Interviewer: The target is ferrous iron transport protein A from Chlorobiaceae: MKLSELKAGDRAEVTSVAAEPAVRRRLMDLGLVRGAKLKVLRFAPLGDPIEVNCNGMLLTMRRNEAEGITVHILAGDEGHPHGWPGFRRRHRFGKRA

The starting binder is a nanobody, numbered sequentially along its chain: QLQLQESGPGLVKPSETLSLTCTVSGGSIDLNNYLWGWIRQPPGKGLEWIGHIGKSRSTEYNPSLENRVTISVDTSKNQFSLKLSSVTAADTAVYYCARGEEFEGSSIFVLGYYRGQGTLVTVSS

This is the structural model for those sequences.
Amino acid sequence: MKLSELKAGDRAEVTSVAAEPAVRRRLMDLGLVRGAKLKVLRFAPLGDPIEVNCNGMLLTMRRNEAEGITVHILAGDEGHPHGWPGFRRRHRFGKRA
Amino acid sequence: QLQLQESGPGLVKPSETLSLTCTVSGGSIDLNNYLWGWIRQPPGKGLEWIGHIGKSRSTEYNPSLENRVTISVDTSKNQFSLKLSSVTAADTAVYYCARGEEFEGSSIFVLGYYRGQGTLVTVSS
Repeated sequence: MKLSELKAGDRAEVTSVAAEPAVRRRLMDLGLVRGAKLKVLRFAPLGDPIEVNCNGMLLTMRRNEAEGITVHILAGDEGHPHGWPGFRRRHRFGKRA
Repeated sequence: QLQLQESGPGLVKPSETLSLTCTVSGGSIDLNNYLWGWIRQPPGKGLEWIGHIGKSRSTEYNPSLENRVTISVDTSKNQFSLKLSSVTAADTAVYYCARGEEFEGSSIFVLGYYRGQGTLVTVSS
């Protein structure tokens, strides 16, 4: 199913990411890859934009961008990203300012 | 390397204004290329985006907070700040300052890949 079809509180695992090549590359550099865990934090009142916690980062996108991200919804606690900072020891992934 | 550090009072009375400063070191506040913003996590709850300031000093705020939030930047001190007015116990949280970015050619933004260690602010009588 697509990230755009989830609701606030849903937890999911990323199965694929489709976006413009530069955007896709940047998302992947930040860890939005197959197997990444995410939690939908909220939708704006009209369902746009969507805010997610992915690996301890806040990621915000519009509905049409979220349609490019395919996910598998997770039950119970198994997909819950840890809080801030939620991702293991690799929170400075791949980017030097 | 880039470092962000929150500072400000850890205890704020209800109805008063919560005021925090983020001091940036190891790099400068570059509004043309990056977003500079605030995220909080109430005890036992998920992350909540507060807002950020970016290009042309434009601000975006979480609609649930926008009437109470001001984010500003002082480039001469390499600092940016959060003011949250009329606080209640619901505003008790760990507050993080963070750098983010917008993805060119899309409306996607990310905040918090670079962030401070967090500071607990308690709103209590």

Designer: All structures and effects on binding here are computed predictions, not measurements.

Interviewer: What happens to binding when the binder carries Glu104 to Trp in its CDR3 loop?

Designer: Binding probably deteriorates. Glu104 only grazes target Val23, and with Trp the binder has no reliable placement, so the contacts leave the loss unexplained.

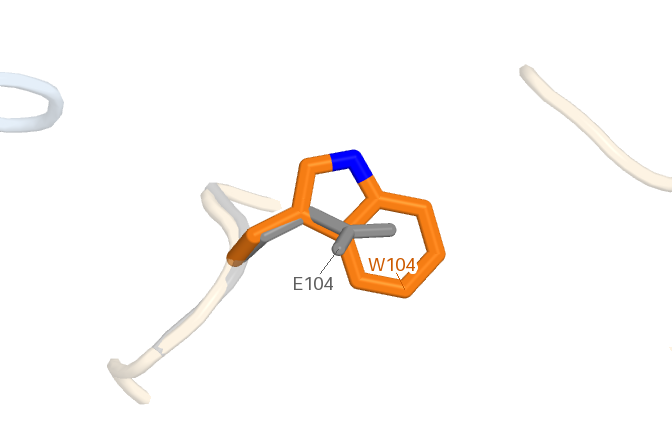
Binder Glu104 to Trp, with the old side chain gray and the new orange; target residues, blue in close-ups, are too distant to draw here. Each close-up shows one of several predicted models, with close polar atoms joined by dashes; the discussion ignores those that don't recur across predictions.

Interviewer: After Phe109 to Ile, also in CDR3, does the binder attach better?

Designer: Yes, it is predicted to attach far better, and this mutant becomes the working design. The backbone hydrogen bond with target Thr60 survives, though the ring's packing there goes. Binder framework residues Ile39 and Leu47 now meet target Leu58, and Leu47 also reaches target Gly56, while contacts with target Met61 and Phe93 lapse. The smaller side chain may let the framework settle closer.

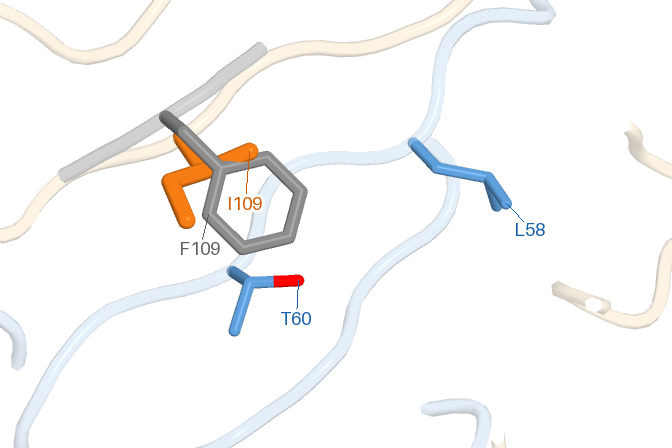
Binder Phe109 to Ile, with target Leu58 and Thr60.

Interviewer: Should the Ile108 to His mutant bind worse than the working design?

Designer: Yes, it is expected to bind far worse. Ile108 rests against target Leu27 and Glu65, whereas His yields no dependable complex. Its small polar ring may be a poor partner for that leucine.

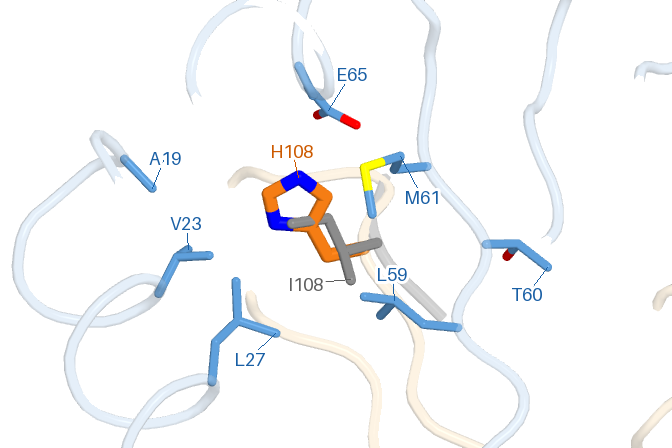
Binder Ile108 to His, with target Val23, Leu27, Met61 and Glu65.

Interviewer: Does Tyr113 to Phe, later in CDR3, bring stronger binding?

Designer: No, predicted binding is about level, so Tyr stays. Both rings lie against target Leu30 and Met57, suggesting that the hydroxyl adds little.

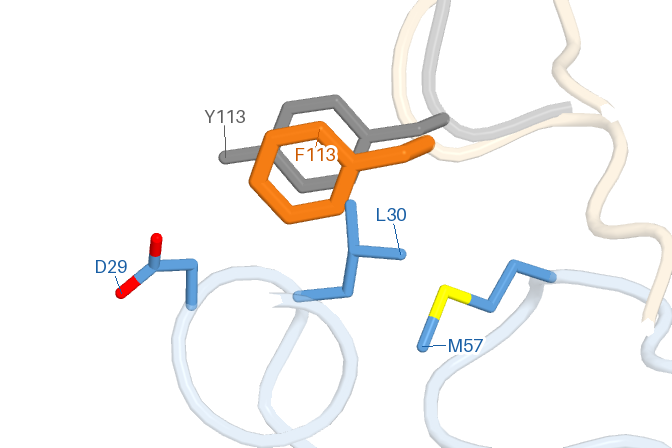
Binder Tyr113 to Phe, with target Asp29, Leu30 and Met57.

Interviewer: What happens with Leu111 to Phe in the same loop?

Designer: Binding probably weakens. Both residues form a backbone hydrogen bond with target Leu58, so the contacts offer no clear cause.

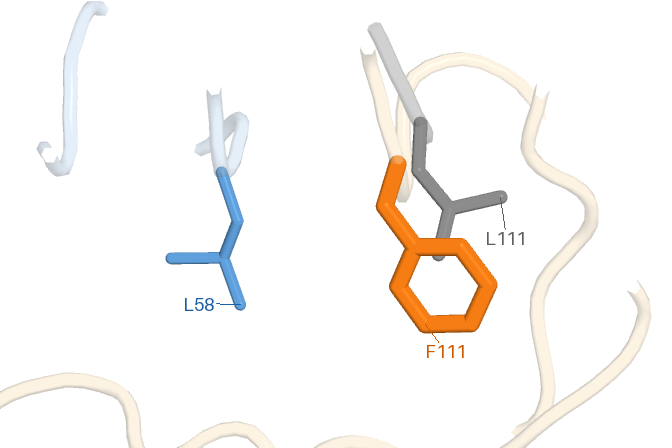
Binder Leu111 to Phe, with target Leu58.

Interviewer: Does the binder attach better after Tyr113 to Arg?

Designer: No, it is predicted to attach less well. Arg keeps the contacts with target Leu30 and Met57, but its positive charge may be unwelcome near target Arg26.

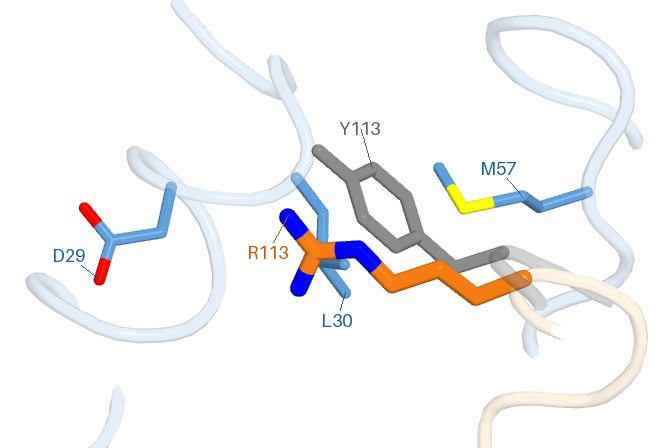
Binder Tyr113 to Arg, with target Asp29, Leu30 and Met57.

Interviewer: Should a mutant combining Ile109 to Leu and Leu111 to Phe bind worse?

Designer: Yes, it is modelled as worse than the working design. The backbone bonds to target Thr60 and Leu58 persist, but the binder shifts. Phe111 is unfavorable alone, so the part Leu109 plays is unclear.

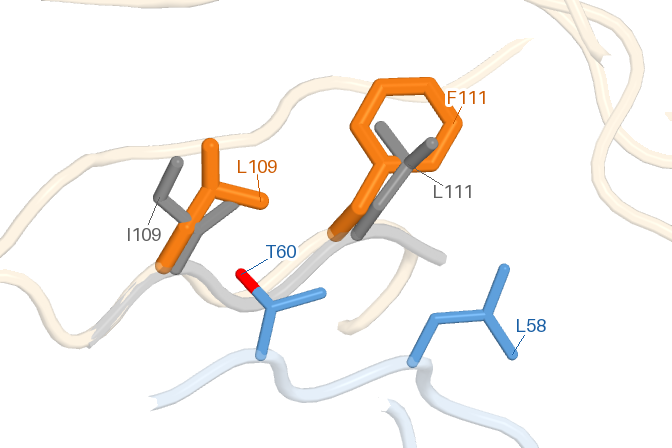
Binder Ile109 to Leu and Leu111 to Phe, with target Leu58 and Thr60.

Interviewer: Does Leu111 to Ile strengthen binding?

Designer: No, computed binding weakens. The backbone still pairs with target Leu58, but the binder sits differently. Leucine's particular shape may matter, since an isomer does not substitute for it.

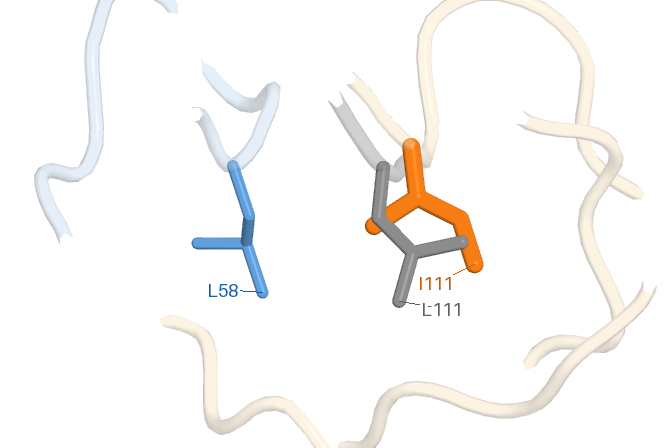
Binder Leu111 to Ile, with target Leu58.

Interviewer: What happens when CDR3 carries both Phe103 to Asp and Leu111 to Val?

Designer: Binding probably deteriorates sharply, and no convincing arrangement emerges. Phe103 covers Val23, Arg26, Leu27 and Leu30 on a target helix, while Leu111 pairs with target Leu58. A short, charged Asp plausibly suits that largely nonpolar patch badly, but Val111 may share the blame.

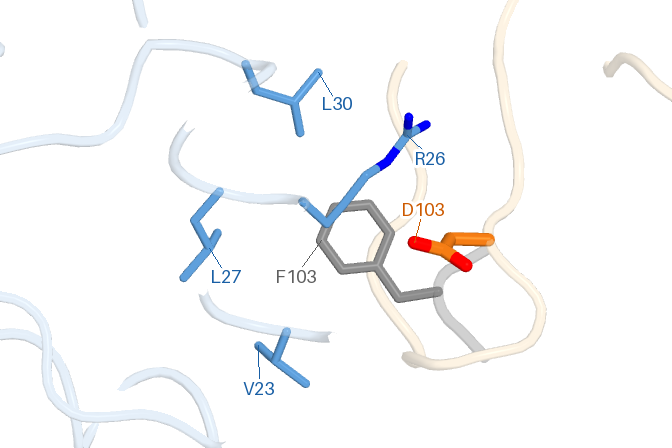
Binder Phe103 to Asp, with target Val23, Arg26, Leu27 and Leu30.

Interviewer: After Glu101 to Gln, early in CDR3, is attachment better?

Designer: No, it is predicted to be far poorer. Glu101 forms a salt bridge with target Arg26, which Gln hardly contacts. The two side chains are similar in size, which points to the lost charge.

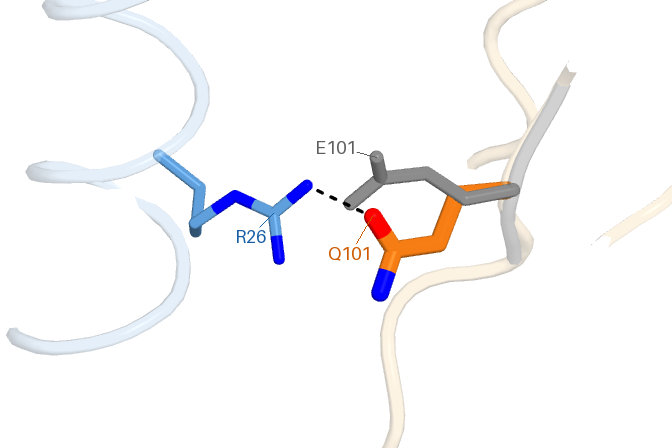
Binder Glu101 to Gln, with target Arg26.

Interviewer: Should Ala98 to Phe, at the base of CDR3, make binding worse?

Designer: Yes, worse binding is expected. Neither residue holds a steady target contact, but the binder moves, gaining contacts with target Val23, Arg62 and Leu58 through CDR3 while its framework Trp49 leaves that leucine. The added bulk may act indirectly by repositioning the loop.

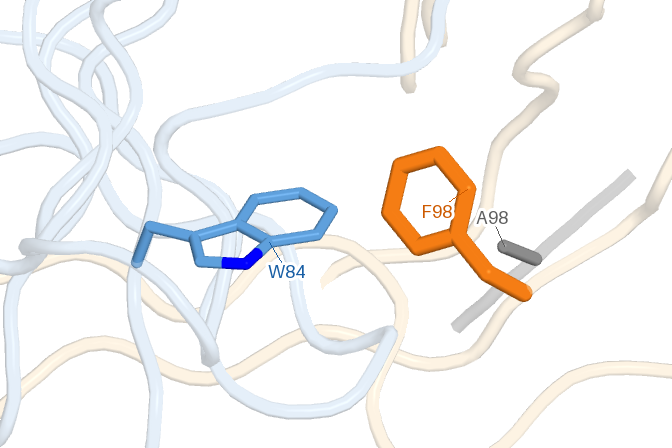
Binder Ala98 to Phe, with target Trp84.

Interviewer: Do Glu102 to Arg and Ile108 to Tyr together bring stronger binding?

Designer: Yes, stronger binding is predicted, and both mutations join the working design. Tyr108 keeps Ile's contacts with target Leu27 and Glu65 and adds target Val23, Leu59 and Met61. Neighboring contacts rearrange, with binder Ser107 losing a hydrogen bond to target Glu65. Position 102 has no lasting target contact either way, so better filling by Tyr is the likelier cause, though no mutant isolates it.

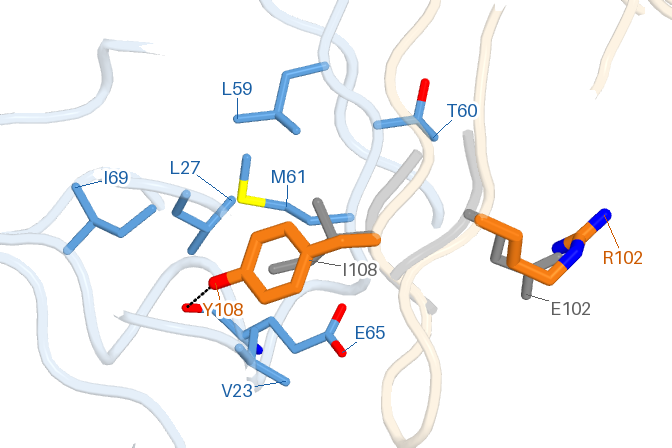
Binder Ile108 to Tyr and Glu102 to Arg, with target Val23, Leu27, Leu59, Met61 and Glu65.

Interviewer: What does Val110 to Ile, in the same loop, do to binding?

Designer: It probably weakens it greatly. Both residues touch target Leu30 and Met57, so the contacts do not explain the drop. There may be no room for another carbon.

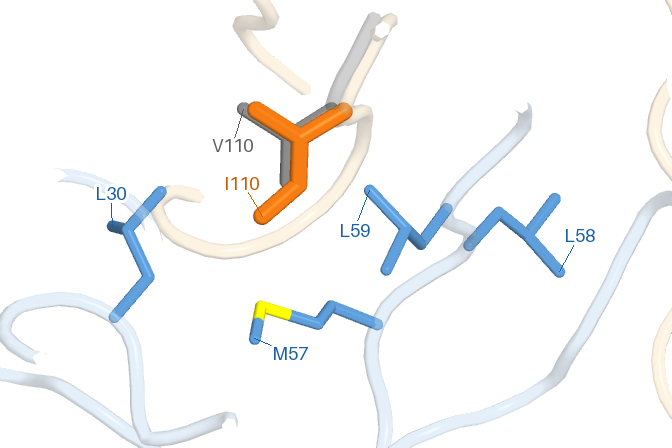
Binder Val110 to Ile, with target Leu30, Met57, Leu58 and Leu59.

Interviewer: Does the binder attach better with Glu101 to Trp?

Designer: No, modelled attachment is far worse. Trp leans on target Leu30 but gives up the salt bridge to target Arg26. As with Gln, the missing negative charge seems to be the problem.

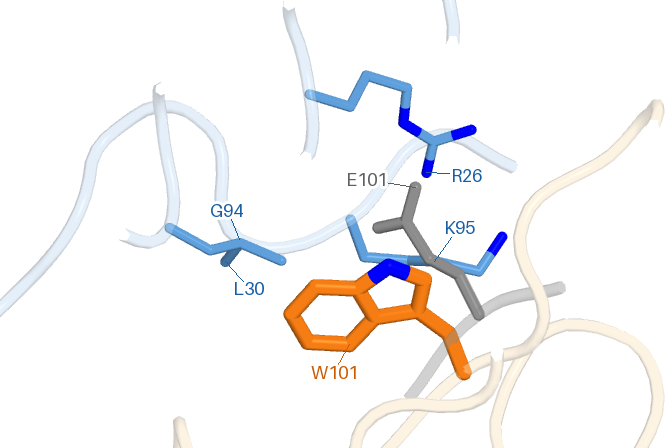
Binder Glu101 to Trp, with target Arg26 and Leu30.

Interviewer: Should the Tyr113 to Glu mutant bind worse?

Designer: No, it is expected to bind better, and it becomes the working design. The binder shifts, and Glu keeps the contacts with target Leu30 and Met57 while adding a salt bridge to target Arg26. Its carbon stem apparently supplies enough packing, leaving its tip free to pair with the charge.

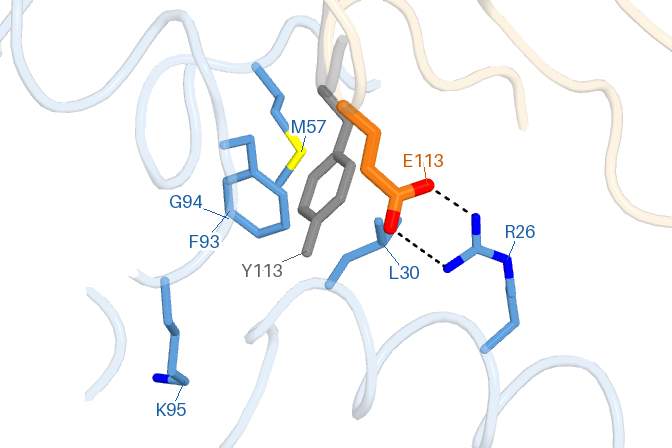
Binder Tyr113 to Glu, with target Arg26, Leu30, Met57 and Phe93.

Interviewer: Does Glu113 to Arg give stronger binding?

Designer: No, predicted binding weakens. Packing against target Leu30 and Met57 remains, but the bridge to target Arg26 disappears and the binder moves. That fits a preference for negative over positive charge here.

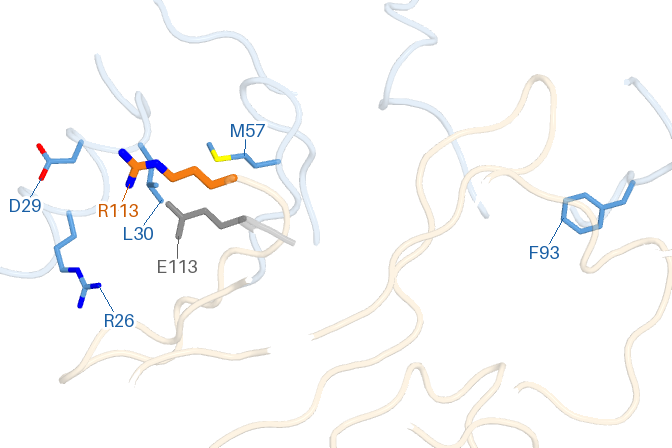
Binder Glu113 to Arg, with target Arg26, Asp29, Leu30 and Met57.

Interviewer: What happens when the binder carries Gly112 to Val, next door?

Designer: Binding probably falls steeply. Gly112 only brushes target Met57, yet Val leaves the binder without a trustworthy position. The loop may need glycine's small size or backbone freedom.

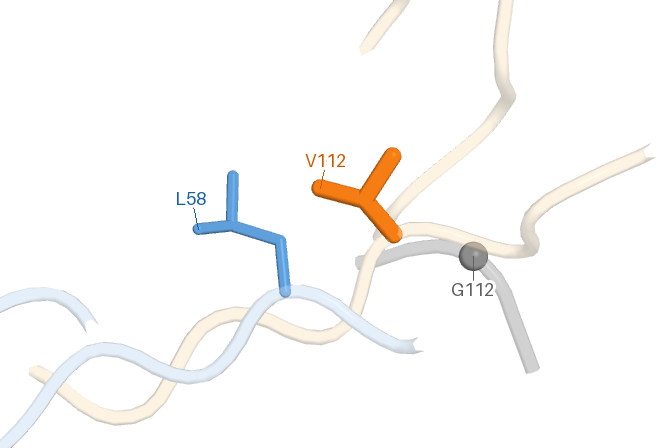
Binder Gly112 to Val, with target Leu58.

Interviewer: Which design comes out best overall?

Designer: The one carrying Glu102 to Arg, Ile108 to Tyr, Phe109 to Ile and Tyr113 to Glu. It is predicted to bind far better than the start, with a confidently modelled interface: QLQLQESGPGLVKPSETLSLTCTVSGGSIDLNNYLWGWIRQPPGKGLEWIGHIGKSRSTEYNPSLENRVTISVDTSKNQFSLKLSSVTAADTAVYYCARGERFEGSSYIVLGEYRGQGTLVTVSS

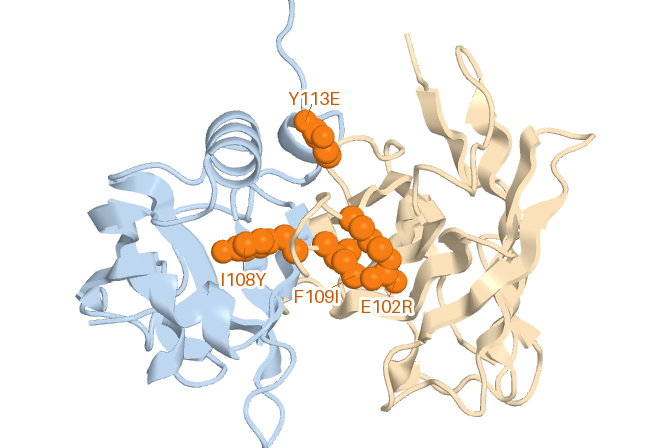
The final complex, with the target pale blue, the binder pale orange and side chains that differ from the start as orange spheres.

Interviewer: What does this target want from a binder?

Designer: The predictions favor a CDR3 whose backbone pairs with target Thr60 and Leu58, with Ile at binder position 109 and Leu at 111. The binder's framework Ile39, Leu47 and Trp49 gather around that same target leucine.

They also favor closely fitted cover for the target's nonpolar surface: binder Phe103 over target Leu27 and Leu30, a compact Val110 against target Leu30 and Met57, and Tyr108, seen only alongside Arg102, reaching from target Val23 to Met61. Target Arg26 is best met by negative charge, with Glu at both 101 and 113.

On the binder, they argue against removing the charge at 101, placing Arg at 113 or His at 108, reshaping Leu111, and adding bulk at 98, 104, 110 or 112.